# Designing a nanobody against a DUF1413 protein

The target is a DUF1413 domain-containing protein from Corallococcus exiguus, and the sequence used may be just one domain of it.

Target sequence: MSARTKVVVAGAIVTFRSKPAGFEFQLSELFAATSWSAIRVGVRRSAGTAFLKWAYQHPEEIECLGKDDENHQHYRKIC

The site is mostly helical, with nonpolar side chains such as Val9, Ala10 and Trp54 alongside the positively charged Lys6, Arg17 and Lys53. Loops contribute Met1, His58, Glu60 and Glu61. The binder is a nanobody of 116 residues, numbered sequentially along the chain and not by an antibody scheme.

Starting design: EVKLVESGGGLVQPGGSLRLSCAASGSIFSFLLMGWYRQTPGKQRDLVADILSGGSTYYGDSVKGRFTISRDNTKNTVYLQMNSLKPEDTAVYYCYGLDDDMDLYWGQGTQVTVSS

Predicted structure:
């Protein structure tokens, strides 16, 4: 992973962990809209792939809900 | 091959302290995340604490204020200082590491027993 991608993934994990159980989201919703829009598309895509891989490895914290109509992966915080 | 090796477990009285260590050996790797899970027989594992390479920490609710996690990135080593131990902290504690490719590594576990 690039250094920028690592920062985005690390920030996503930290923010996700601050959310209550049952919180449903897509990755972009863990960031302020202006912050997310400022991230280059290639970095956003790489962070999406890495966060999904992290989520599959942490089924006790996070559930993968599949993709929506716009092809965005959705998640739910378990605990 | 990367190995995670835990040490520092044992038997301690309620109110006591232990310090766990976990060192990565083998190939040189960079870990994005290192930390500890614990498991009691017949129960799901609990995330105890972990720490990102940048230093941000996370603690499970049952250990906040009692446990402190730290890491030495130059040694690929993570430490867990466990204070004010309670009988409910009794478990096998597993070290884990998440590398830069999001591959997960587990230690073999170390027993912590808190009993009179």
């Amino acid at each position: 992973m690039s250094a920028r991608t690592k920062v985005v993934v690390a920030g996503a994990i930290v923010t996700f962990r601050s959310k209550p159980a049952g919180f449903e989201f897509q990755l972009s919703e863990l960031f302020a809209a202006t912050s997310w829009s400022a991230i280059r598309v290639g970095v956003r895509r790489s962070a999406g792939t890495a966060f999904l891989k992290w989520a599959y490895q942490h089924p006790e914290e996070i559930e993968c809900l599949g993709k929506d109509d716009e092809n965005h992966q959705h998640y739910r915080k378990i605990c | 091959e990367v190995k995670l090796v835990e040490s520092g477990g044992g038997l301690v009285q309620p109110g006591g302290s232990l310090r766990l260590s976990c060192a990565a050996s083998g190939s040189i790797f960079s870990f994005l995340l290192m930390g500890w899970y614990r498991q009691t027989p017949g129960k799901q594992r609990d995330l105890v604490a972990d720490i990102l390479s940048g230093g941000s920490t996370y603690y499970g609710d049952s250990v906040k204020g009692r446990f402190t996690i730290s890491r030495d990135n130059t040694k690929n080593t993570v430490y867990l200082q466990m204070n004010s131990l309670k009988p409910e902290d009794t478990a096998v504690y597993y070290c884990y590491g998440l590398d830069d490719d999001m591959d997960l590594y587990w230690g073999q576990g170390t027993q912590v027993t808190v009993s009179s």

Every structure and change in binding described here is computed, and none has been measured. Each mutant carries substitutions in the nanobody and is compared with the working design, the best one up to that point.

## CDR3 and the neighbouring loops

What happens with L98M, where CDR3's Leu98 only grazes the target's Trp54 and Gln57?

Prediction: The mutant is expected to enhance affinity and becomes the working design. Met98 rests against both residues, probably because its longer, unbranched side chain reaches a surface that leucine only skims.

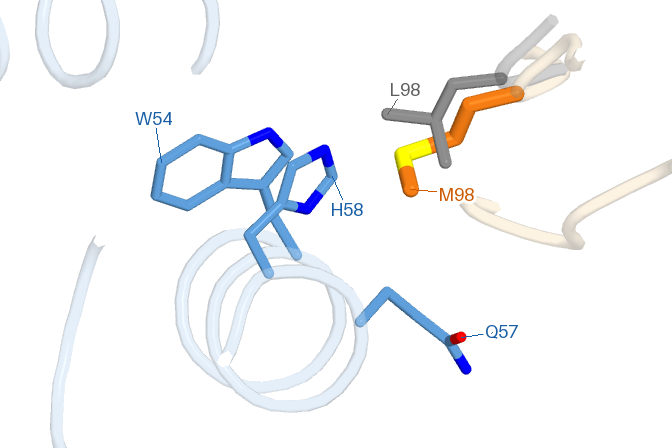
L98M beside target Trp54, Gln57 and His58, with the old side chain gray, the new one orange and target residues blue. Each close-up shows one of several predicted models, with close polar atoms joined by dashes; the description keeps to bonds found in a majority of the models.

How does D103N fare, given that Asp103 in CDR3 forms a salt bridge with the target's Lys53?

Prediction: It ranks far lower, and its position on the target becomes uncertain. Asparagine keeps the shape of aspartate without the charge, so weaker attraction to this lysine-bearing surface may contribute.

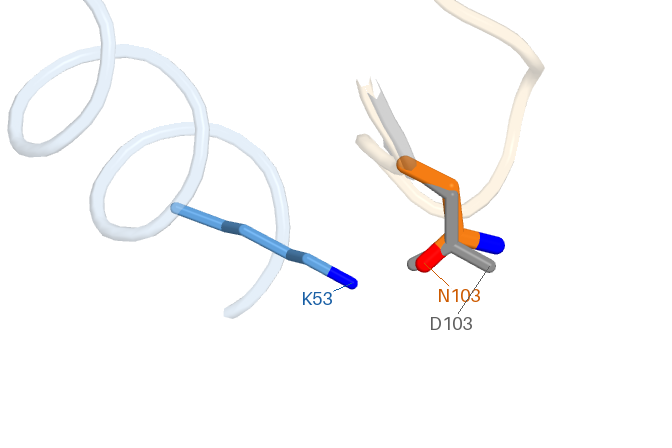
D103N laid onto the earlier pose, near target Lys53.

Does F29V matter, when Phe29 in CDR1 has no lasting contact with the target?

Prediction: It scores far below the working design and yields no reliable complex. The contacts do not explain this, though the ring might support the loop's shape.

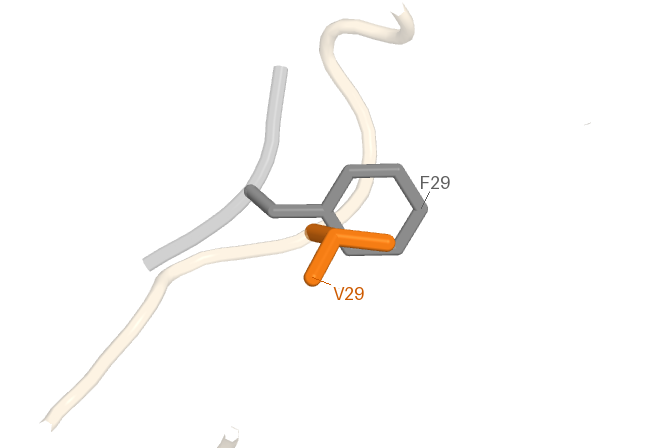
F29V laid onto the earlier pose, with no target residue close enough to draw.

What of D50G, which removes a CDR2 aspartate that pairs with target Arg17 but also lies near the like charge of target Glu61?

Prediction: The substitution is predicted to destabilize the complex severely, leaving no dependable pose. The salt bridge may be worth more than the repulsion costs, and glycine could also loosen the backbone.

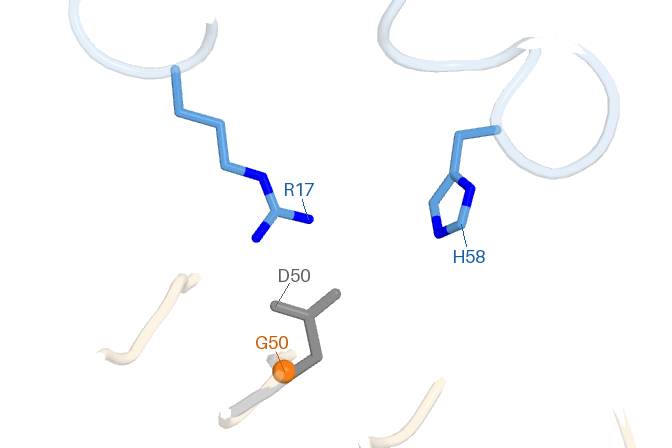
D50G laid onto the earlier pose, with target Arg17 and His58.

What does M102W do in CDR3, where Met102 lies against the target's Ala50, Lys53 and Trp54?

Prediction: A large reduction in affinity is expected, and the binding mode is in doubt. A spot that accommodates flexible methionine may not suit a broad, rigid indole.

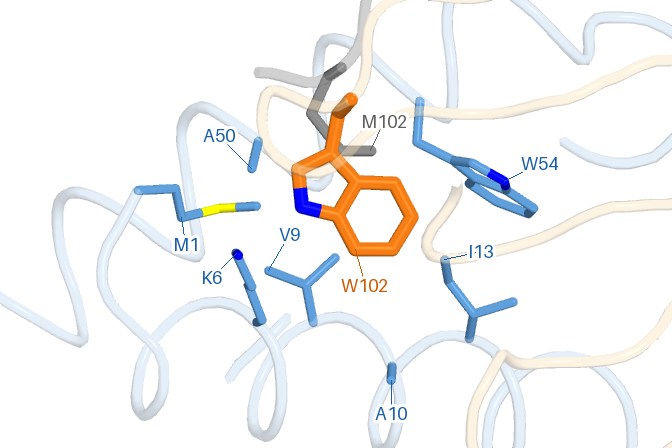
M102W among target residues including Val9, Ala50 and Trp54.

## CDR2 and the edges of the interface

How does Y58E/D103E compare, replacing the CDR2 tyrosine that leans on target Arg17 and the aspartate paired with target Lys53?

Prediction: The mutant ranks far lower and cannot be placed with confidence. Glutamates could in principle pair with both basic residues, so charge alone seems insufficient, but neither substitution can be singled out.

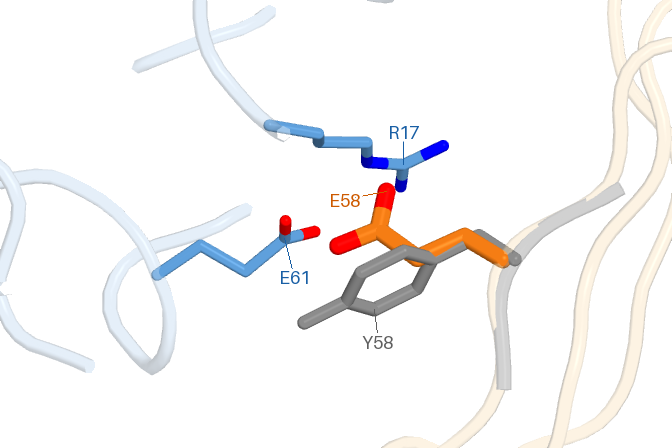
Y58E laid onto the earlier pose, with target Arg17 and Glu61.

And L33S/Y58E, which changes a CDR1 leucine brushing target Trp54 and His58, along with the tyrosine against target Arg17?

Prediction: This pair scores far below the working design, with no trustworthy pose. Both substitutions give up nonpolar surface, and the nanobody's Glu58 might also be repelled by target Glu61.

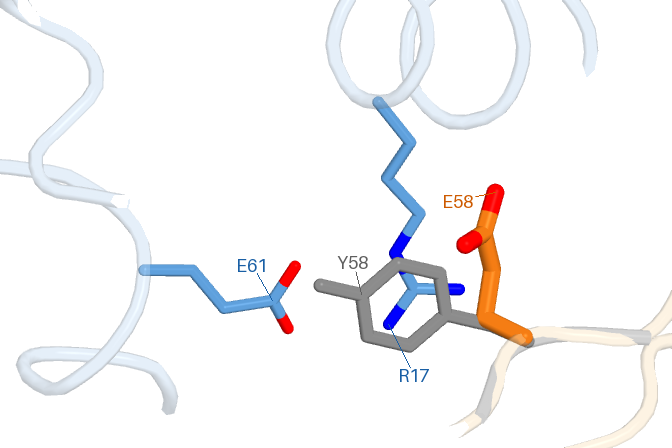
Y58E from the L33S/Y58E mutant, laid onto the earlier pose near target Arg17 and Glu61.

What follows from L52Y, where CDR2's Leu52 makes light contact with target Ala10 and Val14?

Prediction: Affinity is expected to fall sharply, and the model cannot settle on a pose. Tyrosine may fit this helix face less well than leucine does.

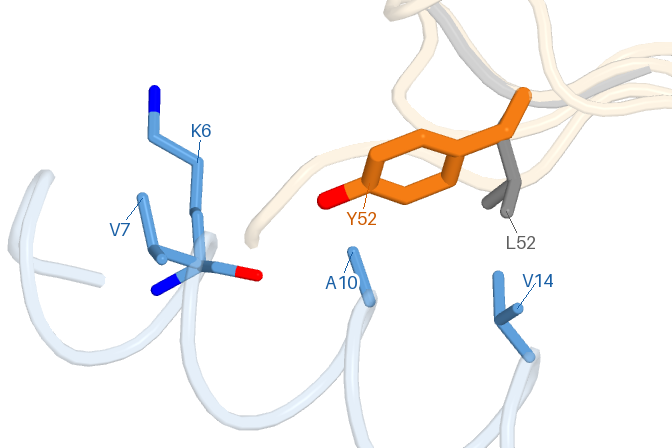
L52Y laid onto the earlier pose, with target Lys6, Val7, Ala10 and Val14.

What is the effect of Y96D at the base of CDR3, where Tyr96 just reaches the target's His58?

Prediction: It ranks far lower, without a convincing arrangement of the chains. So faint a contact does not account for a drop this large.

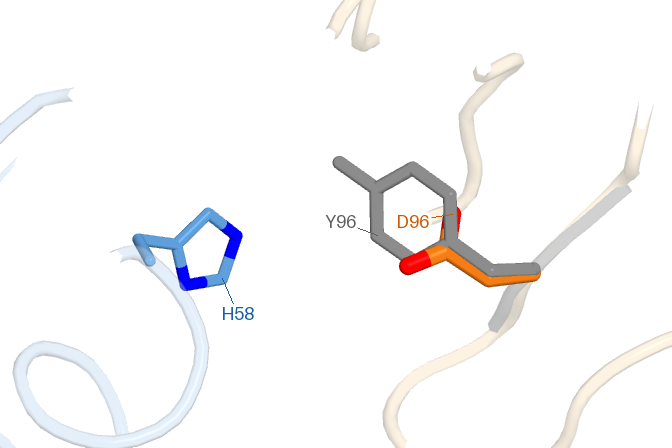
Y96D laid onto the earlier pose, beside target His58.

How does CDR3 respond to D103Y/L104F, with Asp103 bridging to target Lys53 and Leu104 resting on target Gln57?

Prediction: The pair is predicted to destabilize the complex greatly, and its geometry is unresolved. Lost charge or added aromatic bulk could be responsible.

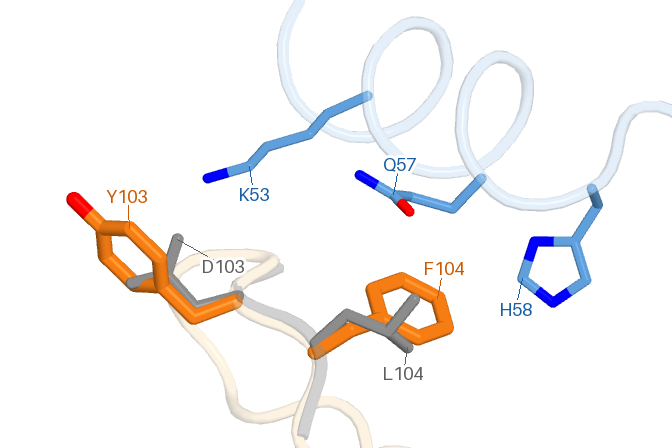
D103Y/L104F laid onto the earlier pose, with target Lys53, Gln57 and His58.

What about L52I, which swaps the leucine skimming target Ala10 and Val14 for its isomer?

Prediction: The mutant scores far below the working design, and its pose is unreliable. With tyrosine also faring poorly, leucine's particular shape may matter, though its sparse contacts offer little explanation.

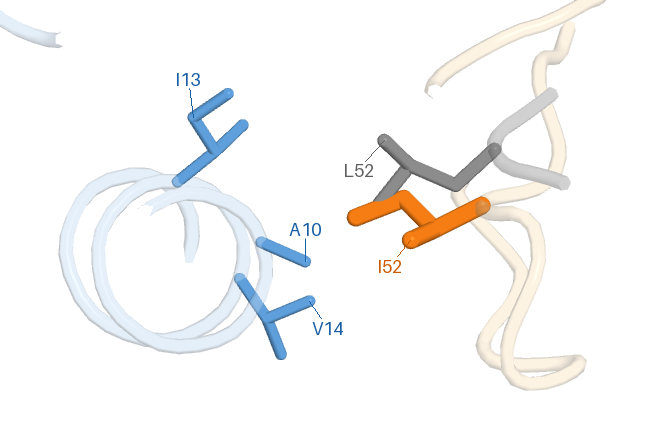
L52I beside target Ala10, Ile13 and Val14.

What does D101Q bring, when Asp101 in CDR3 hydrogen-bonds to the backbone of target Met1 and uses its own backbone to bond with target Lys53?

Prediction: It is expected to reduce affinity substantially, with no clear binding mode. Longer, neutral glutamine may be a poorer partner for the target's amino terminus.

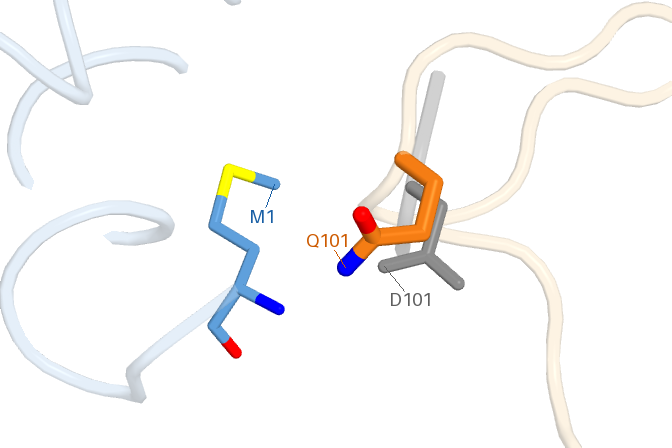
D101Q laid onto the earlier pose, next to target Met1.

Where does Y96F stand, removing only the hydroxyl from the tyrosine that grazes target His58?

Prediction: It ranks far lower, and the docking is uncertain. Keeping the ring is evidently not enough, and the contacts again give no clear reason.

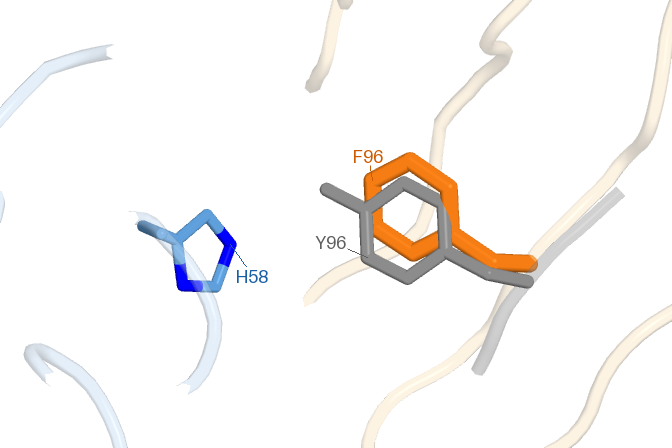
Y96F beside target His58.

What comes of Y58E/L104R, which puts charges in place of the tyrosine against target Arg17 and the leucine against target Gln57?

Prediction: Strong destabilization is predicted, and no credible pose emerges. Arg104 may be unwelcome near target Lys53, but Y58E, shared with other low-ranking mutants, could be the cause instead.

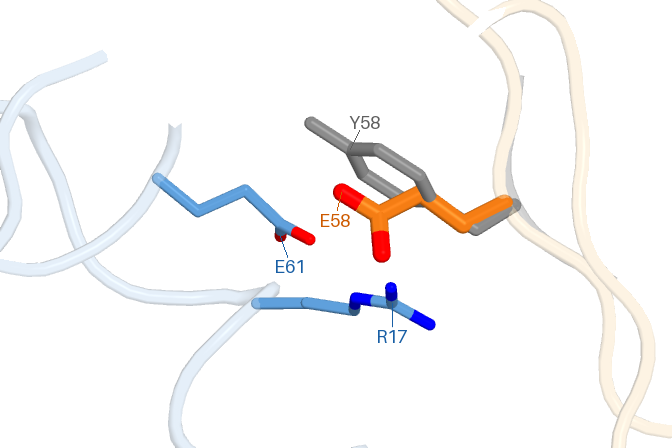
Y58E from the Y58E/L104R mutant, laid onto the earlier pose with target Arg17 and Glu61.

How does CDR2 take L52Q/Y58V, altering the leucine near target Ala10 and Val14 and the tyrosine on target Arg17?

Prediction: The mutant scores far below the working design and has no well-defined placement. Glutamine brings polarity to a nonpolar patch, while valine cannot offer arginine a flat ring, and either might hurt.

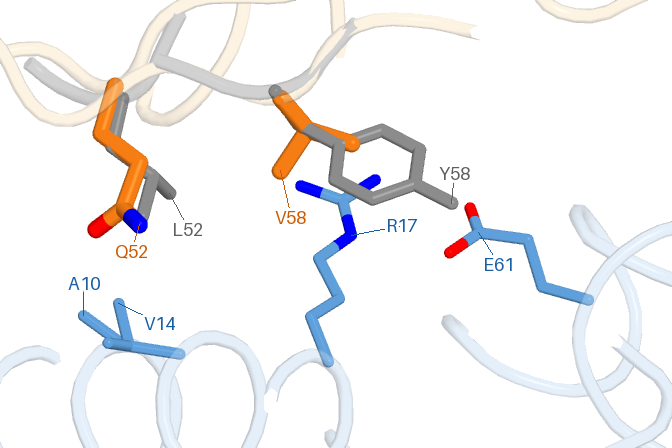
L52Q/Y58V laid onto the earlier pose, with target Ala10, Val14, Arg17 and Glu61.

What happens with Y58A/D100S, where Tyr58 meets target Arg17 and CDR3's Asp100 lies against target Lys6 in a salt bridge?

Prediction: Expected affinity drops steeply, and the pose is doubtful. Both basic target residues lose a partner, although the share of each loss is unknown.

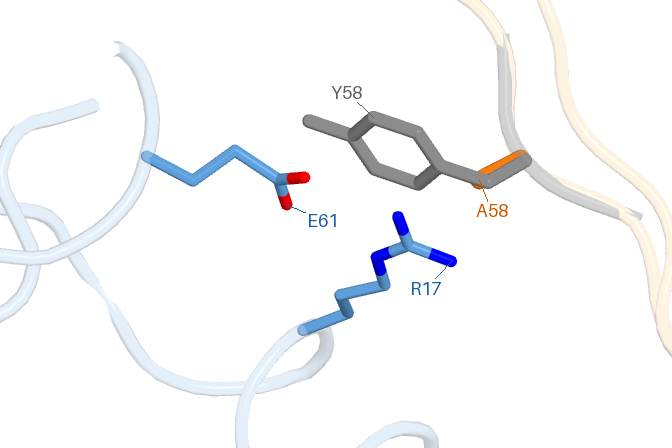
Y58A laid onto the earlier pose, with target Arg17 and Glu61.

## CDR1 and the CDR3 stem

What does L32F do, given that CDR1's Leu32 lightly contacts target Val9 and Ala10?

Prediction: It is expected to enhance affinity greatly and joins L98M in the working design. Phe32 nestles against the target's Met1, Lys6, Val9, Ala10 and Ile13, probably covering a largely nonpolar patch that leucine left underused. Target Met1 also gains a backbone-to-backbone hydrogen bond with the nanobody's Asp100 and contact with its Met102. The salt bridge from Asp103 to target Lys53 disappears, so that bridge alone may not explain the D103N result.

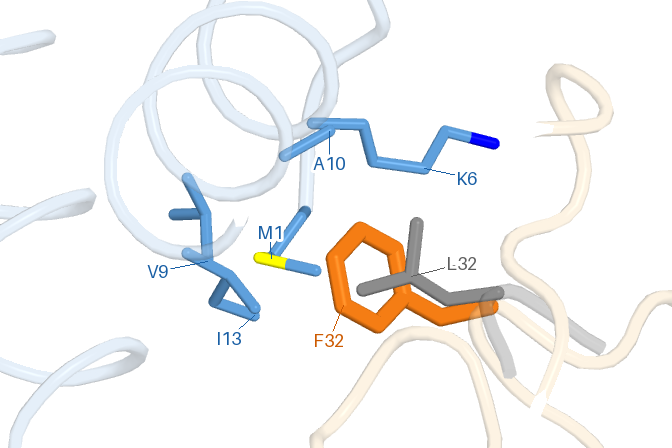
L32F among target Met1, Lys6, Val9, Ala10 and Ile13.

How does Y96T/M98H compare, now that Tyr96 hydrogen-bonds to target His58 and Met98 lies against target Trp54 and Gln57?

Prediction: The mutant ranks higher, and both substitutions are carried forward. Thr96 makes no persistent target contact, while His98 sits against target Gln57 and hydrogen-bonds to it and to target His58. The nanobody's Tyr37 gains a hydrogen bond to that histidine, the Met102 backbone bonds to target Gln57, and Asp103 pairs with target Lys53 again. Histidine plausibly suits this polar edge, with the smaller threonine perhaps making room, but the two effects cannot be separated.

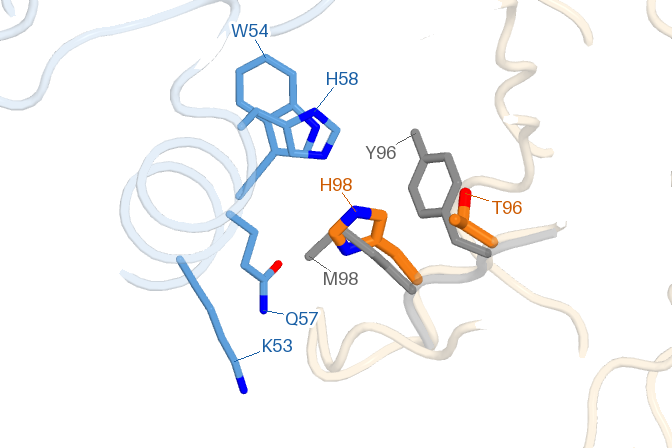
Y96T/M98H with target Lys53, Trp54, Gln57 and His58.

What results from H98S/M102W, with His98 bonded to target Gln57 and His58, and Met102 touching target Met1, Lys53 and Trp54 while its backbone bonds to Gln57?

Prediction: It scores far below the working design, with no secure pose, and is set aside. Serine may be too short for histidine's bonds, but M102W already fared poorly alone and could explain the drop.

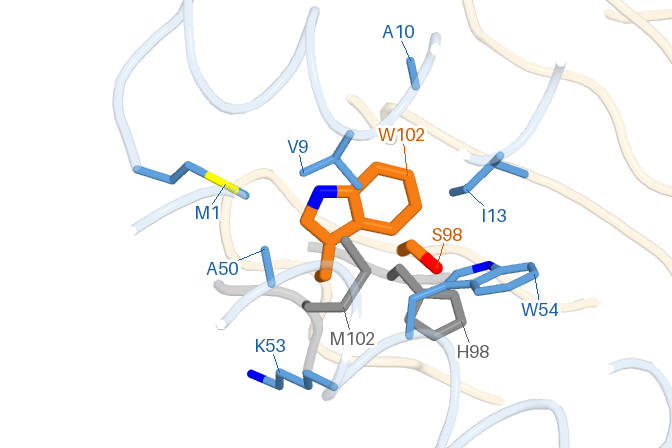
H98S/M102W with target residues including Met1, Ala50, Lys53 and Trp54.

## The interface as a whole

The best design carries L32F/Y96T/L98H relative to the start. It ranks far higher than the starting nanobody, and its interface is predicted with confidence.

Final design: EVKLVESGGGLVQPGGSLRLSCAASGSIFSFFLMGWYRQTPGKQRDLVADILSGGSTYYGDSVKGRFTISRDNTKNTVYLQMNSLKPEDTAVYYCTGHDDDMDLYWGQGTQVTVSS

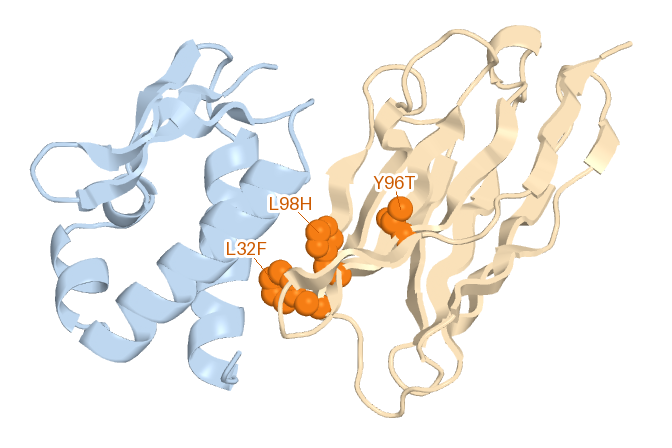
The final complex, with the target pale blue, the nanobody pale orange and side chains that differ from the start as orange spheres.

The predictions favor an aromatic ring at nanobody position 32, covering the target patch around Val9, Ala10 and Ile13, with leucine kept at 52 and flexible methionine at 102. At position 98 they favor a side chain that reaches target Gln57, best of all histidine in combination with Thr96. Framework Tyr37 adds hydrogen bonds to target His58 and Glu60.

They also favor keeping the nanobody's aspartates: Asp50 for target Arg17, Asp100 for Lys6, Asp101 near the amino terminus and Asp103 for Lys53. Tyr58 against target Arg17 and Leu104 against target Gln57 look worth retaining, although these, like Asp100, were changed only in pairs.

The changes to avoid, on this computed evidence, are removing those acidic side chains, putting tryptophan at 102, replacing Leu52, and using aspartate or phenylalanine at 96. Phe29 is also best left alone, even though it has no steady contact with the target.